# Reading a nanobody interface on a ubiquitin-conjugating enzyme

Target, ubiquitin-conjugating enzyme E2-21 kDa from Pichia angusta: MSSTEKRLLKEYRAVKKELTEKRSPIHDTGIVDLHPLEDGLFRWSAVIRGPDQSPFEDALWKLEIDIPTNYPLDPPKIKFVVFGEEKIRQLQRKTSSGARKVCYKMPHPNVNFKTGEICLDILQQKWSPAWTLQSALVAIVVLLANPEPLSPLNIDMANLLKCDDTTAYKDLVHYYIAKYSAYESNDV

Starting nanobody (VHH): EVQLVESGGGLVQPGGSLRLSCAASGFAFDFYVMSWVRQAPGKGLEWVATIYTKSGRTDYVDSVKGRFTISRDNAKKSLYLQMNSLRAEDTAVYYCAARLPGIIPGVDNFQYRGQGTLVTVSS

This is the structural model for those sequences.
């Protein structure tokens, strides 16, 4: 077992323990779920809740995580799971699955609307081995509440903030949550 | 710009009390785990106390348990350390420090640290 695999197993055990403990600080971070997929330790799935007092509050998003073989020297690649309208409509027809609902659009200045890619410095040049998959997700939750409009991947959302039209920004986020949420799909 | 500005240090006699404050700005204070770390003359950094984000859970190094109390005010973006029953070995520069939850703990792993405030405990 490689040193990377040993590190990833340690991270998984720690996160699983925290998620099962009722009083763990992880419950205040917005992380709902974080686990490796069945094909090994180098692909993970996560779910986050939008932070309180932001337009994203209480809605859920799914993320996929691809981990380089030299982790933690290099950062993980993390993106939001987003779909096109037709696939979302298909998922919405499956309303009795019993799974939790997630939004499959992420209208945020620092997230590529079509791909779900995230622009965040700790995922790139400011990464260090002191970061974990857990803390990277926390940084993404913080980004949802604290966007950086001067480095946008979604120019339309960034322009609303640059023009101080916070009402339009909030209303557009709420529109996407209402229209594009569906029961969670395991087909990423 | 991120700033952590400590205050409240000074000269105090053994058995006395001091209250340290840290004013935070330029970052999302409410999301951060906040800590006090200290550096005694000629020594390395020592972790003193931590207070977690919303839960308010606290942890202390054994040498200060029962004497020091860490607290925070998220509305004022401020961190505090009430220090009672001070001893000569508490003499140090005290730093306010911040990290996101899930960063591997360690005195070198804080994302932000202030410039410090000197506490001298001497008769």
């Amino acid at each position: 077992m490689s040193s990377t695999e040993k590190r990833l197993l340690k991270e998984y055990r720690a996160v699983k323990k925290e998620l099962t403990e009722k009083r763990s600080p992880i419950h205040d971070t917005g992380i709902v779920d974080l686990h490796p997929l069945e094909d090994g330790l180098f692909r993970w799935s996560a779910v986050i809740r939008g932070p309180d007092q932001s337009p994203f509050e209480d809605a859920l998003w799914k993320l996929e995580i691809d981990i380089p073989t030299n982790y933690p020297l290099d950062p993980p690649k993390i993106k939001f799971v987003v779909f096109g309208e037709e696939k979302i409509r298909q998922l919405q027809r499956k309303t009795s699955s019993g799974a939790r609902k997630v939004c499959y659009k992420m209208p945020h200045p620092n997230v590529n609307f079509k791909t779900g890619e995230i622009c965040l410095d700790i995922l790139q040049q400011k990464w260090s081995p002191a970061w974990t998959l857990q803390s990277a997700l926390v940084a993404i939750v913080v980004l949802l509440a604290n966007p950086e409009p001067l480095s946008p991947l979604n120019i339309d959302m960034a322009n609303l903030l640059k023009c101080d039209d916070t009402t339009a920004y909030k209303d557009l986020v709420h529109y996407y949550i209402a229209k594009y949420s569906a029961y969670e799909s395991n087909d990423v | 710009e991120v700033q952590l500005v400590e205050s409240g240090g000074g000269l105090v006699q053994p058995g006395g009390s001091l209250r340290l404050s840290c004013a935070a700005s330029g970052f999302a204070f409410d999301f951060y785990v906040m800590s006090w770390v200290r550096q005694a003359p000629g020594k390395g950094l020592e972790w003193v106390a931590t207070i977690y984000t919303k839960s308010g859970r606290t942890d202390y190094v054994d040498s200060v348990k029962g004497r020091f109390t860490i607290s925070r005010d998220n509305a004022k973006k401020s961190l505090y350390l009430q220090m009672n029953s001070l001893r000569a070995e508490d003499t140090a520069v005290y730093y306010c420090a911040a990290r996101l939850p899930g960063i591997i703990p360690g005195v070198d792993n804080f994302q932000y640290r202030g410039q410090g405030t000197l506490v001298t405990v001497s008769s």

The nanobody's CDR3 loop lies against target Ala130, Trp131 and Thr132 and the helix bearing Val138 and Ala139. CDR1 reaches target Pro51 and Val142, while CDR2 meets target Pro25, Asp28 and Asp52. Numbering runs sequentially along each chain, with no antibody scheme.

All structures and binding outcomes here are computed predictions, not measurements. Every mutation is in the binder, and each mutant is built on and compared with the baseline, the best design so far.

## CDR3 and the target loop around Trp131

Binder Gly102 makes a backbone hydrogen bond to target Thr132, and binder Gln111 rests on target Trp131. What does G102H+Q111M do?

Result: Predicted binding is sharply reduced, and no reliable pose emerges. Histidine may not fit where glycine sits, though neither mutation is tested alone.

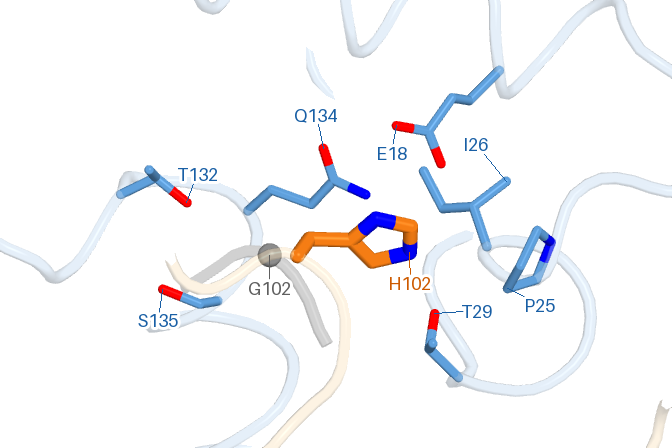
G102H near target Thr132, Gln134 and Ser135, with the old side chain gray, the new one orange and target residues blue. These views use one predicted model apiece and draw its polar contacts as dashes; a bond that most other predictions lack is treated as absent in the text.

Binder Leu100 touches target Trp131, Val138 and Ala139, while binder Ile103 and Ile104 together cover target Ala130 through Thr132. How does L100S+I103Q+I104M fare?

Result: Predicted binding is greatly reduced, leaving the binder's placement uncertain. Polar side chains at 100 and 103 probably suit this hydrophobic patch poorly.

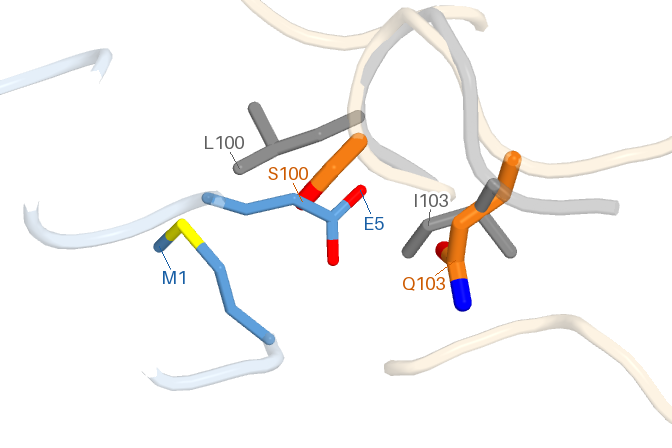
L100S+I103Q near target Met1 and Glu5, with the old binder overlaid on the new pose.

Binder Phe31 touches target Pro51 and Val142, and binder Ile104 lies against target Ala130 and Thr132. What about F31Y+I104M?

Result: Predicted binding is essentially unchanged, so the baseline stays. Tyr31 keeps only target Val142, while Met104 adds target Arg7 and preserves a backbone hydrogen bond with Ala130. Gains and losses may cancel.

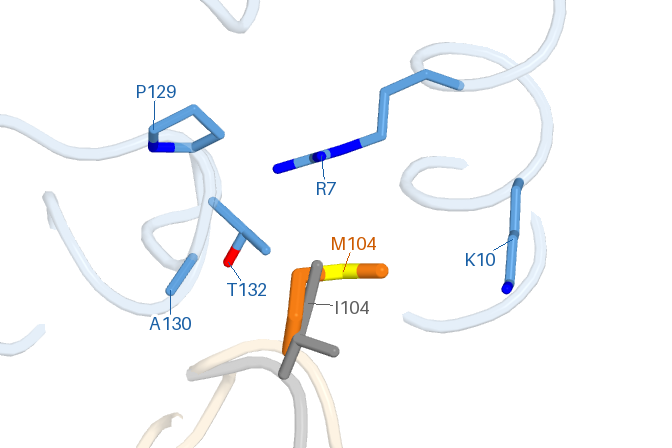
I104M beside target Arg7, Ala130 and Thr132.

Binder Arg99 has no steady target contact, unlike Ile104 on the target loop. Does R99K+I104L matter?

Result: Predicted binding is slightly improved, and both mutations enter the baseline. Lys99 and Leu104 repeat the old contact pattern, which leaves the gain unexplained.

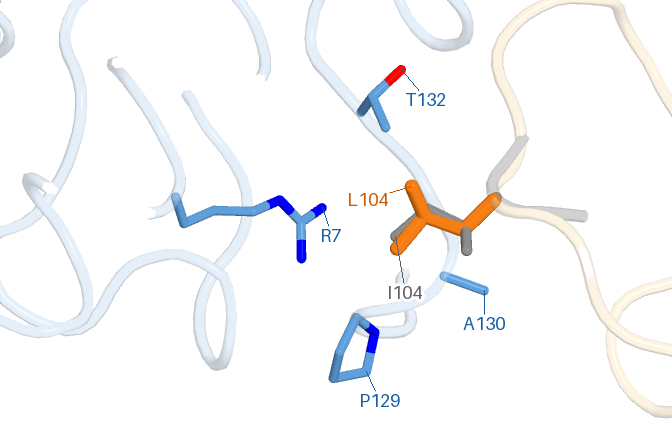
I104L beside target Arg7, Ala130 and Thr132.

## The acidic patch and the hydrophobic face

Binder Lys54 touches target Asp28 and forms a salt bridge with Asp52, while binder Gln111 meets target Trp131. What follows from K54H+Q111M?

Result: Predicted binding is reduced. Both positions keep their packing, but the salt bridge goes, as does binder Ser55's hydrogen bond to target Asp28. Mostly neutral histidine probably suits these acids less than lysine does.

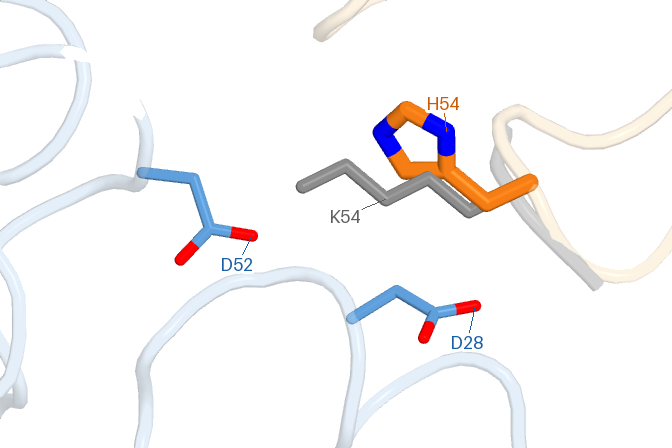
K54H with target Asp28 and Asp52.

Binder Lys54 pairs with target Asp52, binder Gly102 bonds to target Thr132, and binder Leu104 touches that threonine and Ala130. What happens with K54R+G102S+L104N?

Result: No dependable pose forms, and predicted binding is sharply reduced. Arginine keeps the charge, so crowding at 102 or polarity at 104 seems the likelier cause.

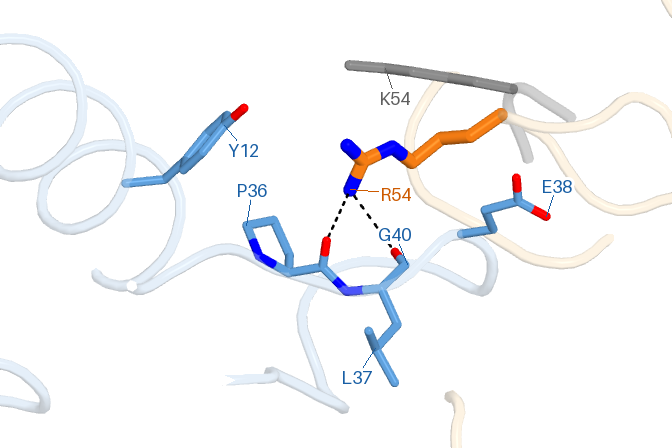
K54R near target Tyr12, Leu37 and Glu38, with the old binder overlaid on the new pose.

Binder Asn109 and Gln111 lean on target Ala130 and Trp131, respectively. How does N109M+Q111W compare?

Result: Predicted binding is greatly reduced. Neither new residue holds a steady contact, and binder Ile103 loses target Ala130. The added bulk may shift the binder.

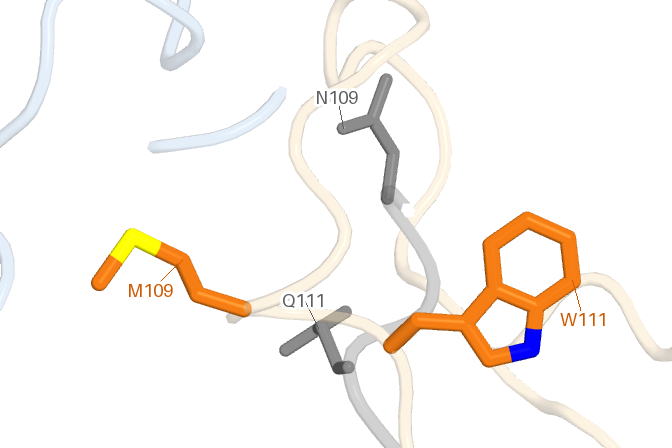
N109M+Q111W, with the old binder overlaid on the new pose and no target residue close enough to draw.

Binder Gly102, Ile103 and Leu104 run along target Ala130 through Thr132. What does G102W+I103V+L104K bring?

Result: Predicted binding is steeply reduced, with no trustworthy pose. Every mutant replacing Gly102 shares this fate, suggesting little room there, although each carries other mutations.

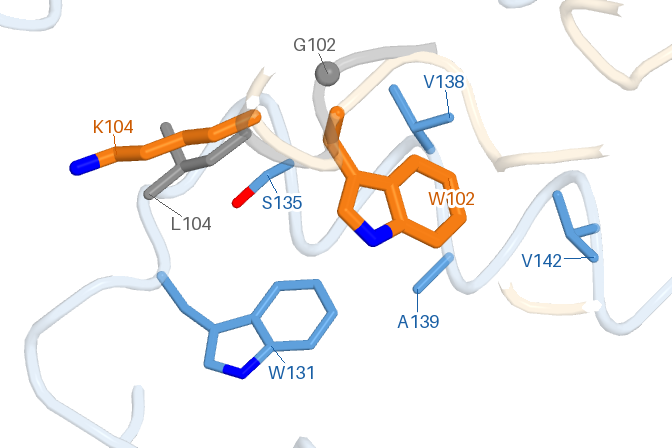
G102W+L104K near target Trp131, Ser135 and Val138, with the old binder overlaid on the new pose.

Binder Phe31 sits on target Pro51 and Val142, while binder Ile103 and Leu104 share target Ala130. Where does F31L+I103V+L104I land?

Result: Predicted binding is greatly reduced. Val103 and Ile104 keep their contacts, but Leu31 only grazes target Asp28 and Val142, and binder Tyr52 leaves target Pro25. Losing the aromatic ring is the likely cost.

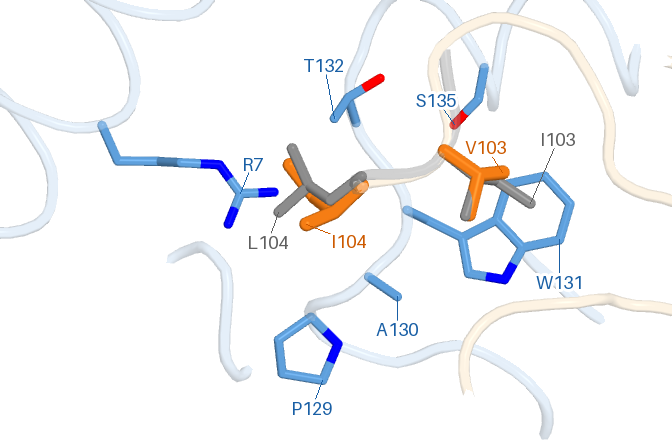
I103V+L104I against target Ala130, Trp131 and Thr132.

Binder Ala28 just brushes target Val142 and Asn146, and binder Leu104 meets target Ala130 and Thr132. What about A28P+L104I?

Result: Predicted binding is about unchanged, and neither mutation is kept. Pro28 settles on target Asn146 and Ile104 adds target Arg7, perhaps offsetting CDR2's lost contacts with target Asp28.

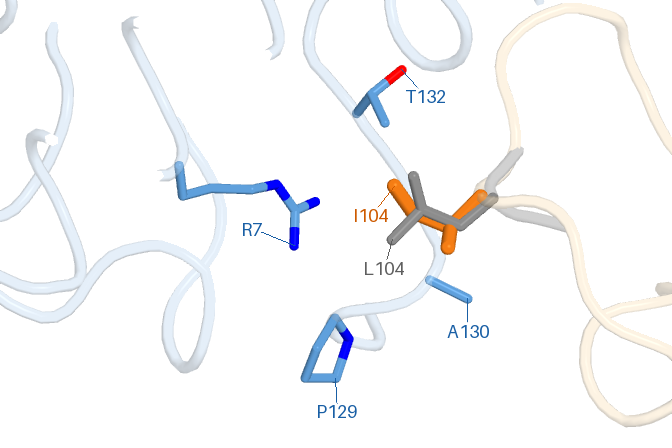
L104I beside target Arg7, Ala130 and Thr132.

## Around target Pro25 and Asp28

Binder Ala28 skims target Val142 and Asn146, while binder Lys54 spans target Asp28 and Asp52. What comes of A28H+K54Y?

Result: Predicted binding is sharply reduced. His28 hydrogen-bonds to target Asn146 and Tyr54 to the backbone of target Asp28, but losing the salt bridge and nearby contacts may outweigh both.

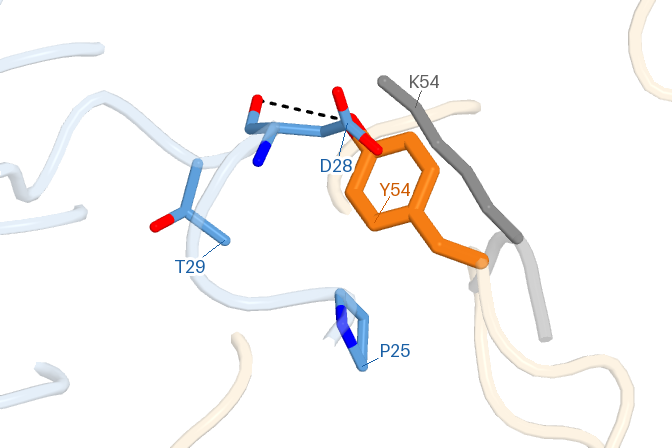
K54Y near target Pro25, Asp28 and Thr29, with the old binder overlaid on the new pose.

Binder Thr53 scarcely reaches target Asp28, which its neighbor Lys54 touches. How does T53Y+K54H do?

Result: Predicted binding is reduced, even though Tyr53 hydrogen-bonds to the target backbone at Pro25, Asp28 and Thr29. Again the salt bridge and binder Ser55's hydrogen bond disappear, and the new bonds apparently fail to compensate.

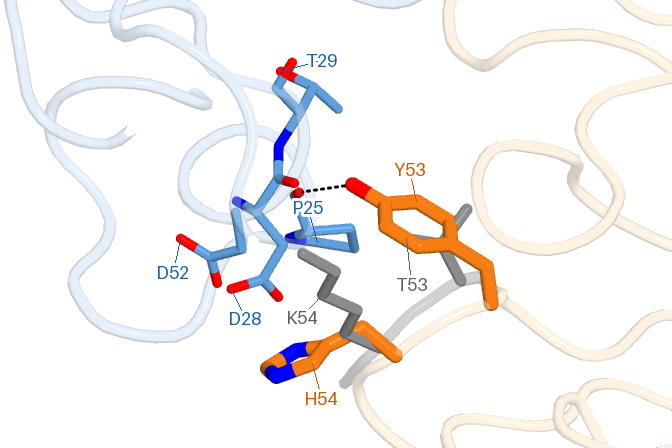
T53Y+K54H with target Pro25, Asp28, Thr29 and Asp52.

Binder Pro101 touches target Thr29 and Val138, and binder Ile103 covers target Ala130 and Trp131. What is the effect of P101H+I103T?

Result: The baseline stands, with predicted binding roughly unchanged. His101 hydrogen-bonds to target Glu18 and Gln134, possibly balancing lost packing on target Val138 and Trp131.

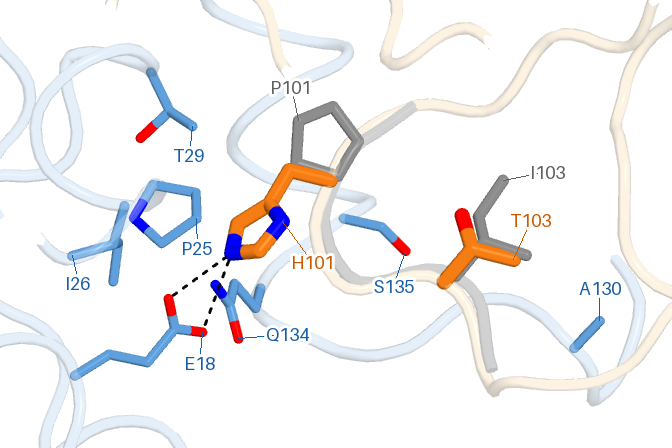
P101H+I103T among target Glu18, Thr29, Ala130 and Gln134.

## CDR1 and its surroundings

Binder Asp30 has no steady partner, and binder Tyr52 rests on target Pro25. What does D30R+Y52W change?

Result: Predicted binding is improved, making this the baseline. Arg30 forms a salt bridge with target Asp52, hydrogen-bonds to its backbone and touches Gln53, while Trp52 keeps target Pro25. A positive charge near an acid plausibly helps, though the larger ring may contribute.

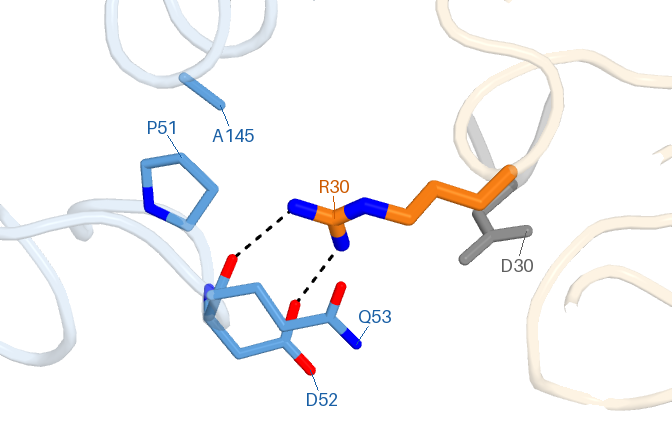
D30R near target Pro51, Asp52 and Gln53.

Binder Ala28 lightly meets target Val142 and Asn146, while binder Leu104 covers target Ala130 and Thr132. How does A28Y+L104E turn out?

Result: Predicted binding is greatly reduced. Tyr28 lies on target Val142 and Ala145, and Glu104 gains a salt bridge to target Lys10, but binder Leu100 loses target Val138. Partly burying a charge may cost more than the bridge returns.

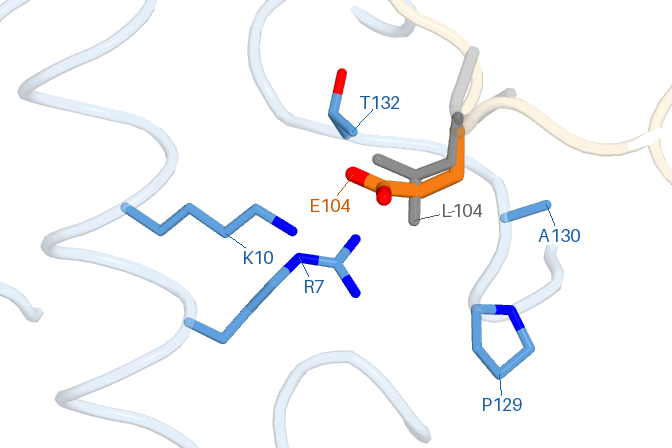
L104E with target Lys10, Ala130 and Thr132.

Binder Arg30 engages target Asp52 and Gln53, and binder Asn109 touches target Ala130. What about R30K+N109I?

Result: Predicted binding is sharply reduced. Lys30 keeps only the bond to the target backbone, both salt bridges to target Asp52 vanish, and Ile109 hardly reaches target Ala130. Arginine's broad charged group may matter, as may the small polar residue at 109.

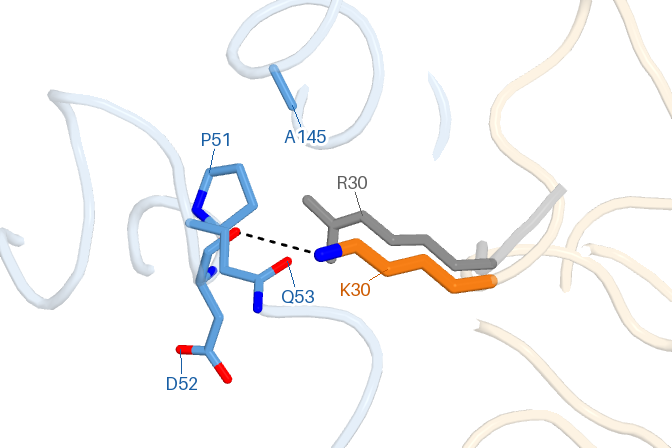
R30K near target Asp52 and Gln53.

Binder Phe31 now contacts target Pro51, Val142 and Ala145, with binder Leu104 still on target Ala130 and Thr132. How does F31L+L104I fare?

Result: Predicted binding is greatly reduced. Leu31 retains only target Val142, while Ile104 keeps the loop contacts. Since L104I is tolerated alongside A28P, the missing ring is again the main suspect.

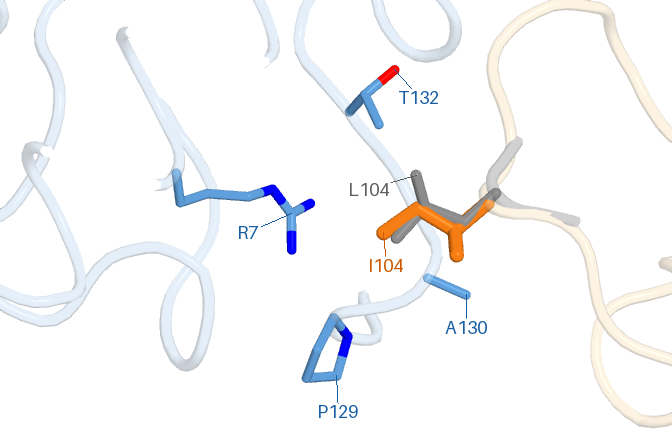
L104I near target Pro129, Ala130 and Thr132.

Binder Ala28 grazes target Val142 and Asn146. Target Asp28 has faint contact with binder Thr53 and a backbone hydrogen bond with binder Ser55. What does A28P+T53P+S55G do?

Result: Predicted binding is slightly improved, and all three mutations join the baseline. Pro28 rests on target Asn146, while Pro53 and Gly55 make no steady contact. The contacts explain little, so loop shape may be responsible.

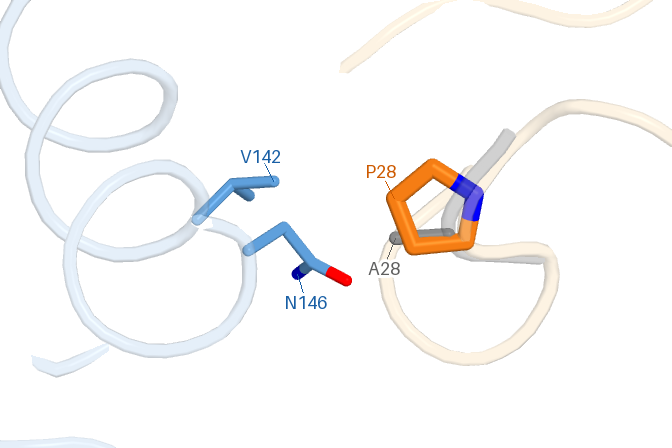
A28P beside target Val142 and Asn146.

Binder Pro28 touches target Asn146, and binder Arg57 lies against target Pro25. What follows from P28V+R57L?

Result: Predicted binding is reduced. Both contacts survive and Val28 adds target Val142, but binder Phe31 and Pro101 lose target Ala145 and Val138, respectively. The loops may sit less snugly.

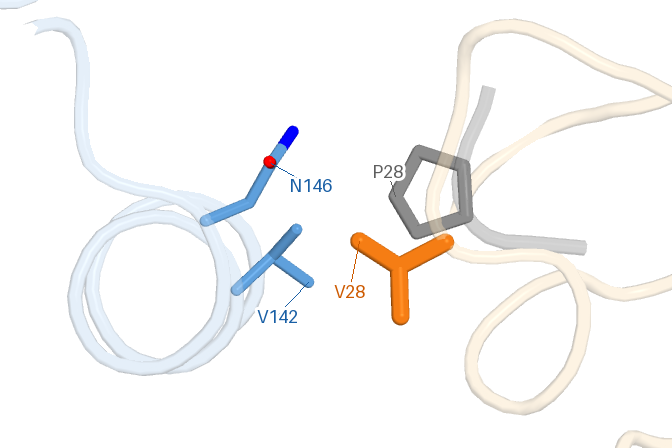
P28V beside target Val142 and Asn146.

## The whole interface

The best design carries A28P+D30R+Y52W+T53P+S55G+R99K+I104L. Its predicted binding is greatly improved over the start, and its interface is modelled with confidence.

Its sequence: EVQLVESGGGLVQPGGSLRLSCAASGFPFRFYVMSWVRQAPGKGLEWVATIWPKGGRTDYVDSVKGRFTISRDNAKKSLYLQMNSLRAEDTAVYYCAAKLPGILPGVDNFQYRGQGTLVTVSS

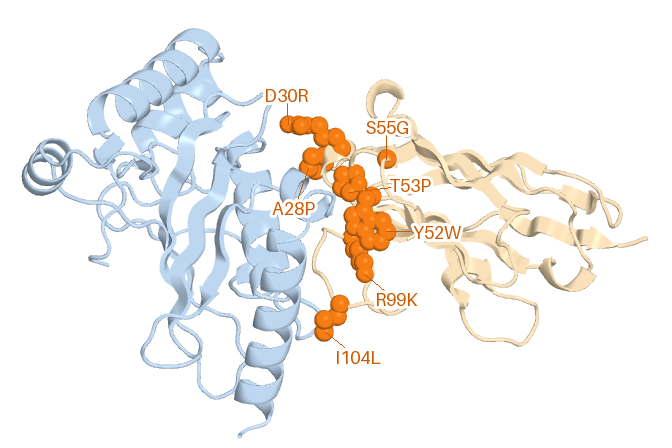
The final complex, with the target pale blue, the binder pale orange and side chains that differ from the start as orange spheres.

The predictions favor a hydrophobic CDR3, with binder Leu100, Ile103 and Leu104 covering target Ala130 through Thr132 and the adjoining helix. They favor glycine at binder position 102, and Asn109 and Gln111 alongside. Position 104 also appears to tolerate isoleucine or methionine.

In CDR1, they favor an aromatic ring at 31 against target Val142, arginine at 30 facing target Asp52 and, tentatively, proline at 28. In CDR2, they favor an aromatic residue at 52 on target Pro25 and lysine at 54 beside target Asp28, its only steady partner in the final model.

With the caution that these mutations come in groups, the predictions argue against a side chain at 102, polar residues at 100 or 104, leucine at 31, larger hydrophobic residues at 109, and replacing Arg30 or Lys54.